Researcher: The target is a UPF0033 domain-containing protein from Vibrio: MERLLDLRAERCPMALLLAKRYVTTLTVGEEAEVILSDESSFQDVERYFRLKNHLVISEKIDDGFRLKVVIQN

The starting antibody Fv, numbered sequentially along its heavy (HC) and light (LC) chains, is: VH: QVQLVQSGAEVKKPGASVKVSCKASGYDFLNSEIHWVRQAPGQGLEWMGRIIPAGGITKYAPRLQDRVTMTRDTSTSTVYMELSSLRSEDTAVYYCARDYSSGLAYWGQGTTVTVSS VL: DVVMTQSPLSLPVTLGQPASISCKSSQSLLRNKRITYLNWFQQRPGQSPRRLIYEVSKRASGVPDRFSGSGSGTDFTLKISRVEAEDVGVYYCMQSKQLPYTFGQGTRLEIK

Structure prediction before any mutation:
């Protein structure tokens, strides 16, 4: 299953909007990875996922940040 | 430094159960995904399943699904793997491993489980 | 399940010479045209597996630069530029694109 959203070409407002749109296509129990280039976008997307009560696993990587989200609702 | 420290060796009879622990340290336990992999003597590696500690969410290998249970205790940063209805072919070294950077980056020292009649 | 096939299964090598191990997957390990989920592990006698390479070619921390990975899609190679005595052990490829994670059969590297 190919559930990877690479947002490294995006910044704050667009990165968050695309991440929001993407996870609305997922159902409970589905997992996805989101990759971001900057800390501000990473924090915004991570905060959104946590506000929606999804499970979030995060990692700083060489060229950005990686989020794994598990849809809970 | 990420460390995964497993419980000690076990000797069991067929039909019994075994519960192996894996204590994590050196990182945020709730920011992790822990897998279990076993290795029969002289054999290759077999994936058994995975737990996400933050929610206790599990997925198991289909061949083991009816016999394996993975749990965690967030207060002690420990995951557990329990395998029931043991057979001699379950004799193996059991490893816990943390998924990080697109794969199993950190491994426990292994726990030898011997099932003999 | 993704089947991982290694060759050779036994690899005797002279100290100081190069070694090469092939790994093939039954389906592409590339996700969304961005990341290829192929890992290489070393297991020395009596030890836990140690990750050498992730995402095809990225060396894990502390891994000597004589280890390198290459490949794409379904075909991957681990190379050791100059084999040292401490390199004796079994080498595994593994895919982490999807569950269940699956391993190659292993390649036993020995000094001849």
């Amino acid at each position: 299953m190919e559930r990877l959203l690479d947002l490294r070409a995006e910044r704050c407002p667009m990165a968050l909007l695309l991440a929001k749109r993407y996870v609305t296509t997922l159902t409970v129990g589905e997992e996805a990875e989101v990759i971001l280039s900057d800390e501000s976008s990473f924090q915004d997307v991570e905060r959104y996922f946590r506000l929606k009560n999804h499970l979030v696993i995060s990692e700083k990587i060489d060229d950005g940040f990686r989020l794994k989200v598990v849809i809970q609702n | 430094q990420v460390q995964l420290v497993q419980s000690g060796a076990e000797v069991k009879k067929p039909g019994a159960s075994v519960k192996v622990s894996c204590k994590a340290s050196g990182y945020d336990f709730l920011n992790s995904e822990i897998h279990w992999v076993r290795q029969a003597p002289g054999q290759g590696l077999e994936w058994m399943g995975r737990i996400i500690p933050a929610g206790g969410i599990t997925k198991y290998a289909p061949r083991l699904q009816d016999r394996v249970t993975m749990t965690r205790d967030t207060s002690t940063s420990t995951v557990y793997m329990e395998l029931s209805s043991l057979r001699s072919e379950d004799t193996a070294v059991y490893y816990c491993a943390r998924d990080y950077s697109s794969g199993l980056a950190y491994w426990g020292q292994g726990t030898t489980v011997t099932v003999s009649s | 399940d993704v089947v991982m096939t290694q060759s050779p299964l036994s690899l005797p090598v002279t100290l100081g010479q190069p070694a090469s191990i092939s790994c093939k997957s039954s389906q592409s390990l590339l996700r969304n045209k961005r990341i290829t989920y192929l890992n290489w592990f070393q297991q020395r006698p009596g030890q836990s597996p140690r990750r050498l390479i992730y995402e095809v070619s990225k060396r894990a921390s502390g891994v000597p630069d004589r280890f390198s990975g290459s490949g794409s899609g379904t075909d991957f190679t681990l190379k050791i530029s100059r084999v040292e005595a401490e390199d004796v052990g079994v080498y595994y490829c593994m895919q982490s694109k999807q569950l269940p994670y699956t391993f190659g059969q292993g390649t036993r590297l020995e000094i001849k």

Modeller: Every structure and change in binding here is computed, not measured.

Researcher: LC Y37 hydrogen-bonds to target E33, while LC L99 has no steady partner. With LC Y37F and L99K, is binding stronger or weaker?

Modeller: Weaker, by prediction, so the start remains our template. LC K99 forms a salt bridge with target E2 but sits near the like-charged target K68. Phenylalanine lacks the hydroxyl that bonded target E33, which in this pose may outweigh the bridge.

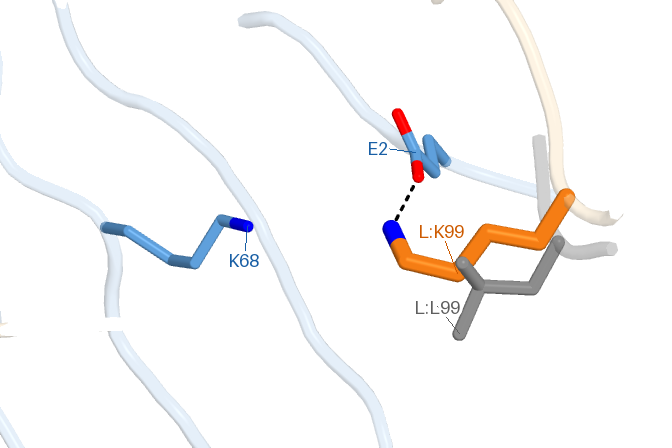
LC L99K beside target E2 and K68, with the old side chain gray, the new orange and target residues blue. Only one of the repeated predictions is pictured each time, with dashes for its possible hydrogen bonds; the text follows the consensus of the predictions, so the two can differ.

Researcher: HC G55 grazes target L55. Would HC G55Y with LC L99K be a stronger or weaker candidate?

Modeller: Weaker, the model suggests. HC Y55 rests against target L55, but LC K99 merely brushes target E31. HC D99 gains bridges to target R66 and K68, perhaps too little to offset lost hydrogen bonds from HC S101 and S102 to target E59 and R66.

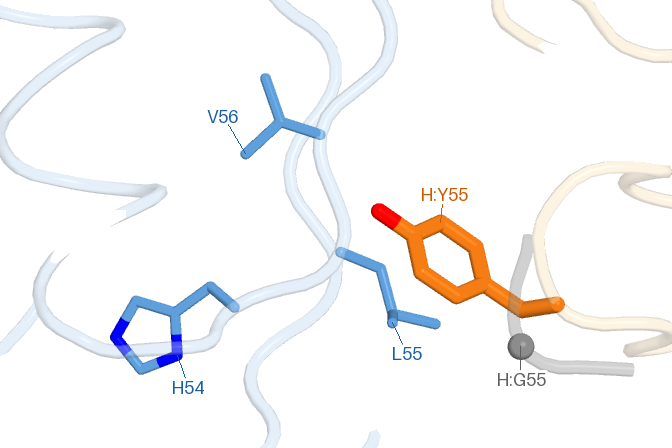
HC G55Y beside target H54, L55 and V56.

Researcher: HC S32 skims target I57, and HC Y100 lies against target E59. Does HC S32Y with Y100L bind better than the template?

Modeller: No, it is predicted to be far poorer. No reliable pose emerges, so contacts cannot explain why.

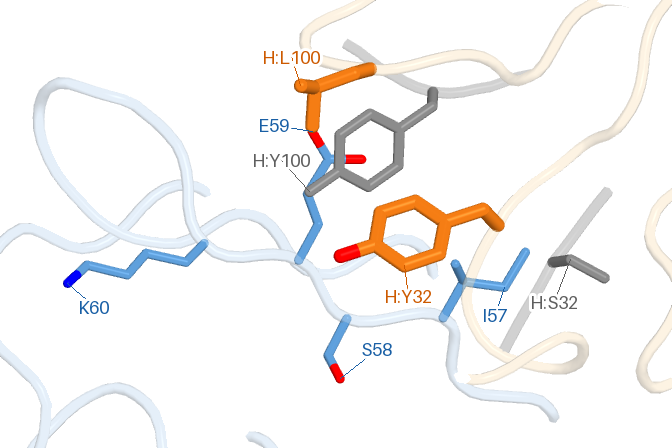
HC Y100L and S32Y near target I57 to K60.

Researcher: LC K97 only just reaches target E2. If LC K97Q accompanies L99K, is the result stronger or weaker?

Modeller: Stronger in the prediction, and this becomes the template. LC K99 bridges to target E2 with no close approach to target K68, while LC Q97 makes no lasting contact. Together they seem to put the positive charge where the glutamate can use it.

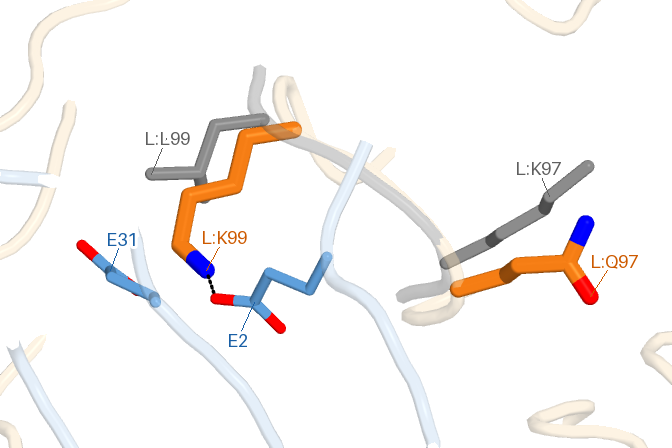
LC K97Q and L99K with target E2 and E31.

Researcher: HC N31 contacts target I57 and the S58 backbone, and HC R50 bridges to target E31. HC S32 and LC Y54 graze target I57 and D62. What kind of candidate do HC N31H, S32Y and R50Y with LC Y54A make?

Modeller: A much weaker one, as modelled. Its placement is uncertain, and no single mutation can be blamed.

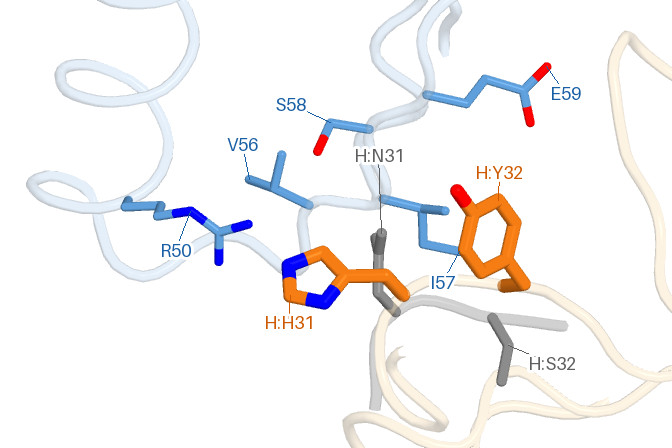
HC N31H and S32Y near target R50 and V56 to E59.

Researcher: HC Y100 leans on target E59, and LC R34 brushes target L4, D6 and R8. Is HC Y100P with LC R34K a better binder?

Modeller: No, predicted binding is far poorer. HC P100 still meets target E59 and LC K34 rests on target D6, but HC S101 loses its backbone hydrogen bond to target E59. Proline's rigid ring may distort the loop.

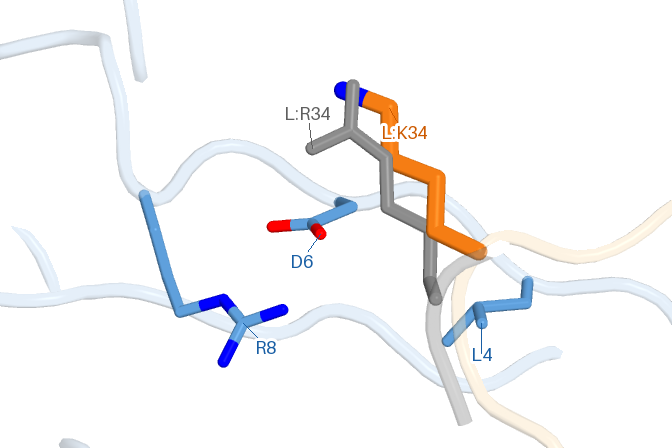
LC R34K beside target L4, D6 and R8.

Researcher: HC K59 bridges to target E31, and LC R31 skims target E2. Stronger or weaker with HC K59S and LC R31E?

Modeller: Neither; predicted binding is comparable, and the template stays. Neither new residue holds a contact, so that bridge appears dispensable.

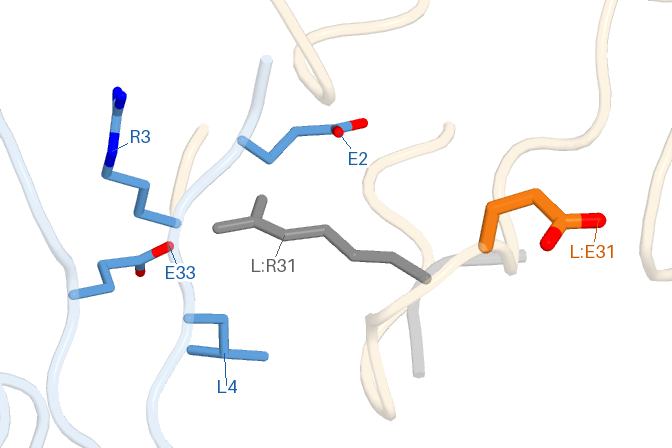
LC R31E near target E2, R3, L4 and E33.

Researcher: HC G55 grazes target L55, LC Y37 touches and hydrogen-bonds target E33, and HC A105 and LC S96 lack steady partners. Would HC G55Y and A105G with LC Y37F and S96T be a stronger or weaker candidate?

Modeller: Stronger, the model suggests, making it the new template. The pose shifts. HC Y55 covers target L55 and V56 and hydrogen-bonds the latter's backbone, LC F37 meets target L4, and LC T96 brushes target E2. HC R98 gains a bridge to target E59. Both rings appeared earlier in unsuccessful mutants, so their fit against these hydrophobic residues probably depends on the combination.

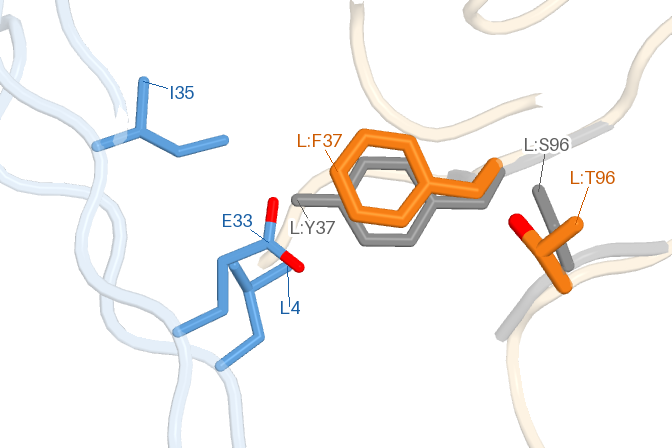
LC Y37F and S96T near target L4, E33 and I35, with the old binder laid onto the new pose.

Researcher: HC Y55 now holds target L55 and V56, and LC K99 pairs with target E2. Does HC Y55G with LC K99F beat the template?

Modeller: No, it is expected to bind far more poorly. Glycine hardly reaches target L55, and uncharged phenylalanine finds no partner. Two anchors have likely gone at once.

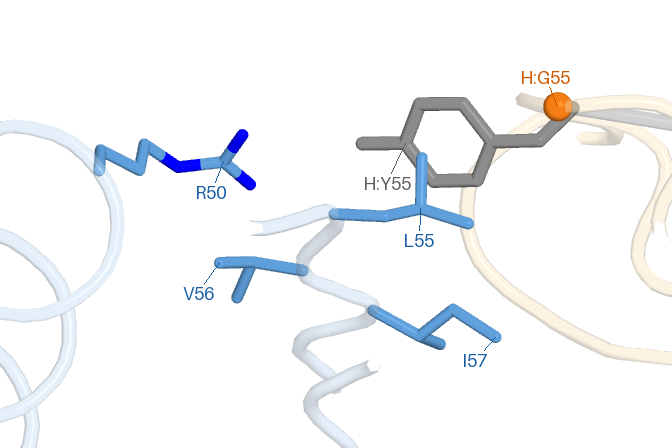
HC Y55G beside target R50 and L55 to I57.

Researcher: HC N31 hydrogen-bonds target S58 and R66, HC S32 target E59, and HC S102 target E33; LC K99 bridges to target E2. With HC N31Y, S32N and S102L plus LC K99R, is binding stronger or weaker?

Modeller: Much weaker, by prediction, with no trustworthy pose. Larger side chains may crowd these small polar sites, but that is conjecture.

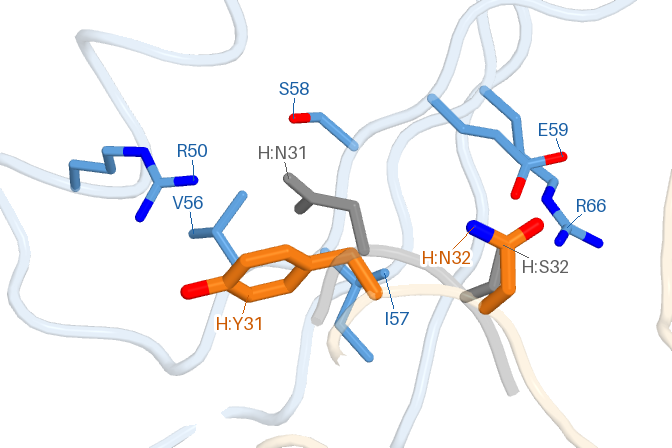
HC N31Y and S32N near target S58, E59 and R66.

Researcher: HC Y55G with LC F37Y and K99L replaces the partners of target L55, V56, L4 and E2. Adding HC G56A, at a position without steady contacts, is the candidate stronger or weaker?

Modeller: Weaker, as modelled. The pose shifts and LC Y37 regains its bond to target E33, but HC G55 only grazes target L55, while HC A56 and LC L99 hold nothing. The recovered bond apparently cannot replace the lost packing and salt bridges.

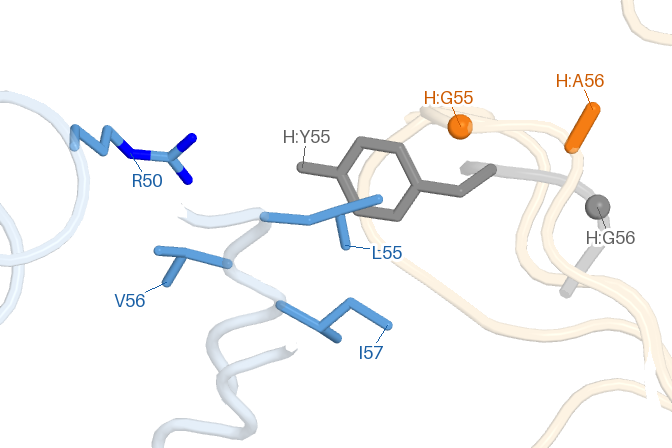
HC Y55G and G56A beside target R50 and L55 to I57.

Researcher: HC I52 and Y55 cover target L55 to I57. HC D99 skims target E59 and K68, and LC Y101 target E2. Is the mutant with HC I52P, Y55F and D99N plus LC Y101W better?

Modeller: No, it is a far poorer predicted binder. HC F55 spans target L55 to I57 but cannot make the backbone hydrogen bond, and the other replacements touch only lightly. Like charges also approach: HC E33 with target E33, and HC R50 with target K68. Any of these could contribute.

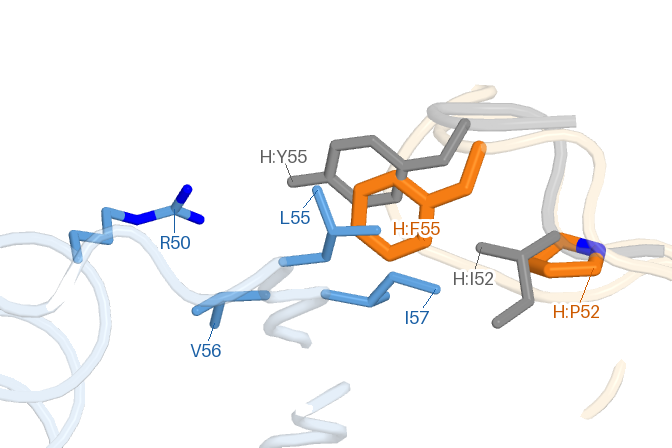
HC Y55F and I52P beside target R50 and L55 to I57.

Researcher: LC Q97 rests on target M1 and pairs backbones with target E2. If LC Q97R joins HC Y55G and LC F37Y and K99L, again replacing the partners of target L55, V56, L4 and E2, is binding stronger or weaker?

Modeller: Weaker in the prediction. The pose moves, LC R97 scarcely reaches target M1, and LC Y37 bonds target E33. Losing the HC Y55 packing and LC K99 bridge plausibly matters, though arginine's own effect is unresolved.

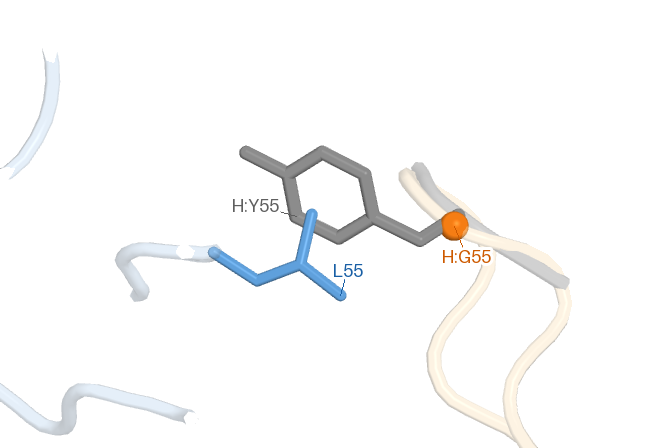
HC Y55G beside target L55, with the old binder laid onto the new pose.

Researcher: LC K33 has no steady contact, whereas HC Y55 holds target L55 and V56, and LC Q97 and K99 hold target M1 and E2. How does a candidate with HC Y55G and LC K33N, Q97K and K99E compare?

Modeller: Far weaker, the model suggests. HC G55 and LC K97 only brush the target, and LC N33 and E99 find no partners. The glutamate may also be repelled by target E2.

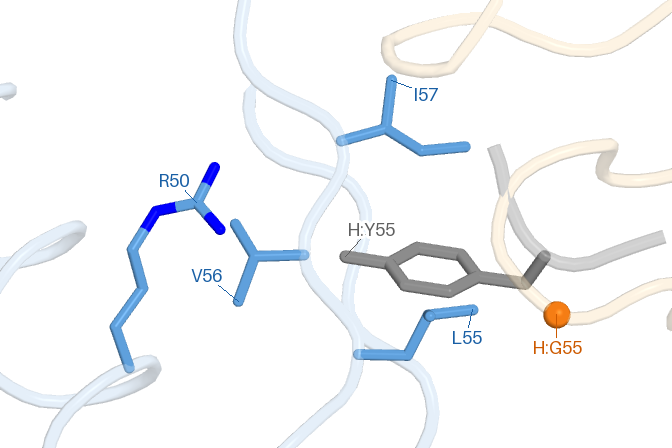
HC Y55G near target R50, L55, V56 and I57.

Researcher: HC D28N and L104F with LC L30E and V56G all replace residues lacking steady target contacts. Is this a better binder than the template?

Modeller: Yes, it is predicted to be better, and it becomes the template. The new residues also stay off the target. Elsewhere, HC Y55 extends onto target I57 and HC N31 onto target E59, while HC Y100 and S102 each lose a contact. An indirect effect on loop shape is possible, but the contacts don't settle it.

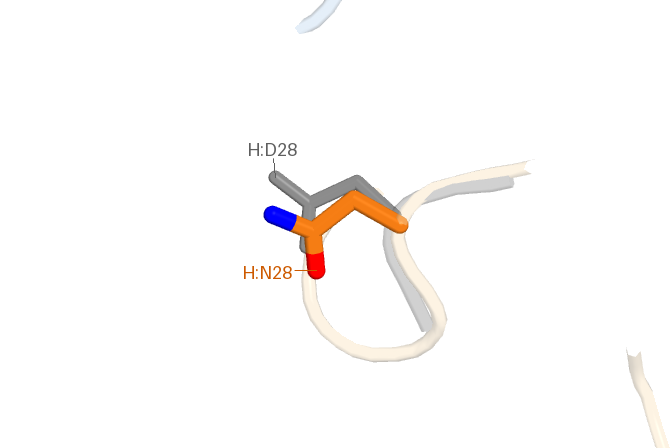
HC D28N, with no target residue close enough to draw.

Researcher: HC Y55 now spans target L55 to I57, LC F37 meets target L4, LC K99 bridges to target E2, and LC L29 has no partner. Stronger or weaker with HC Y55G and LC L29V, F37Y and K99A?

Modeller: Much weaker, by prediction. The pose shifts and LC Y37 bonds target E33, but HC G55 just skims target L55, and LC V29 and A99 hold nothing. HC N31 also loses contacts with target S58, E59 and R66, suggesting the disruption spreads beyond the mutated sites.

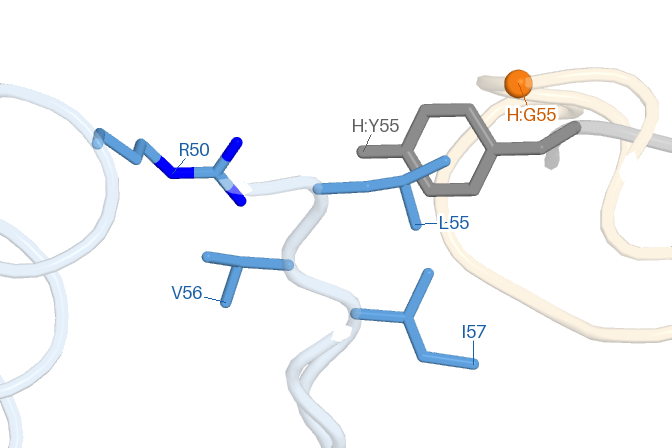
HC Y55G with target R50 and L55 to I57.

Researcher: Which design comes out best overall?

Modeller: The one carrying HC D28N, G55Y, L104F and A105G with LC L30E, Y37F, V56G, S96T, K97Q and L99K. It has a confidently modelled interface and is predicted to bind far better than the start: VH: QVQLVQSGAEVKKPGASVKVSCKASGYNFLNSEIHWVRQAPGQGLEWMGRIIPAYGITKYAPRLQDRVTMTRDTSTSTVYMELSSLRSEDTAVYYCARDYSSGFGYWGQGTTVTVSS VL: DVVMTQSPLSLPVTLGQPASISCKSSQSLERNKRITFLNWFQQRPGQSPRRLIYEGSKRASGVPDRFSGSGSGTDFTLKISRVEAEDVGVYYCMQTQQKPYTFGQGTRLEIK

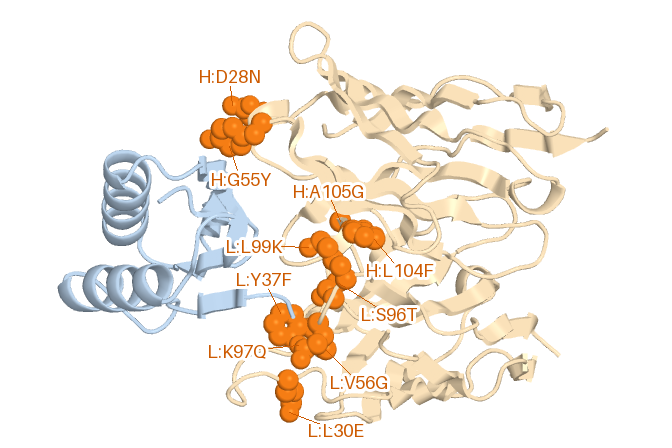
The final complex, target pale blue and binder pale orange, with side chains that differ from the start as orange spheres.

Researcher: What does this target want from a binder?

Modeller: The predictions favor tyrosine at HC 55, with its ring over target L55 to I57 and a hydrogen bond to the backbone there. They favor lysine at LC 99 for target E2, neutral LC Q97 against target M1, and hydrophobic LC F37 on target L4. These succeed in combination, and none is isolated as the cause.

Around them, small polar HC N31 and S32 bond target S58 and E59, HC I52 rests on target I57, and aromatic HC Y100 covers target I61 and D62. Complementary charges complete the interface: HC E33, R50 and R98 pair with target K68, E31 and E59, and LC E55 and K58 with target R8 and D63.

The predictions disfavor removing HC Y55 and LC K99 together. They also argue against bulkier residues at HC 31 and 32 and proline at HC 52 or 100, though each of those comes alongside other mutations.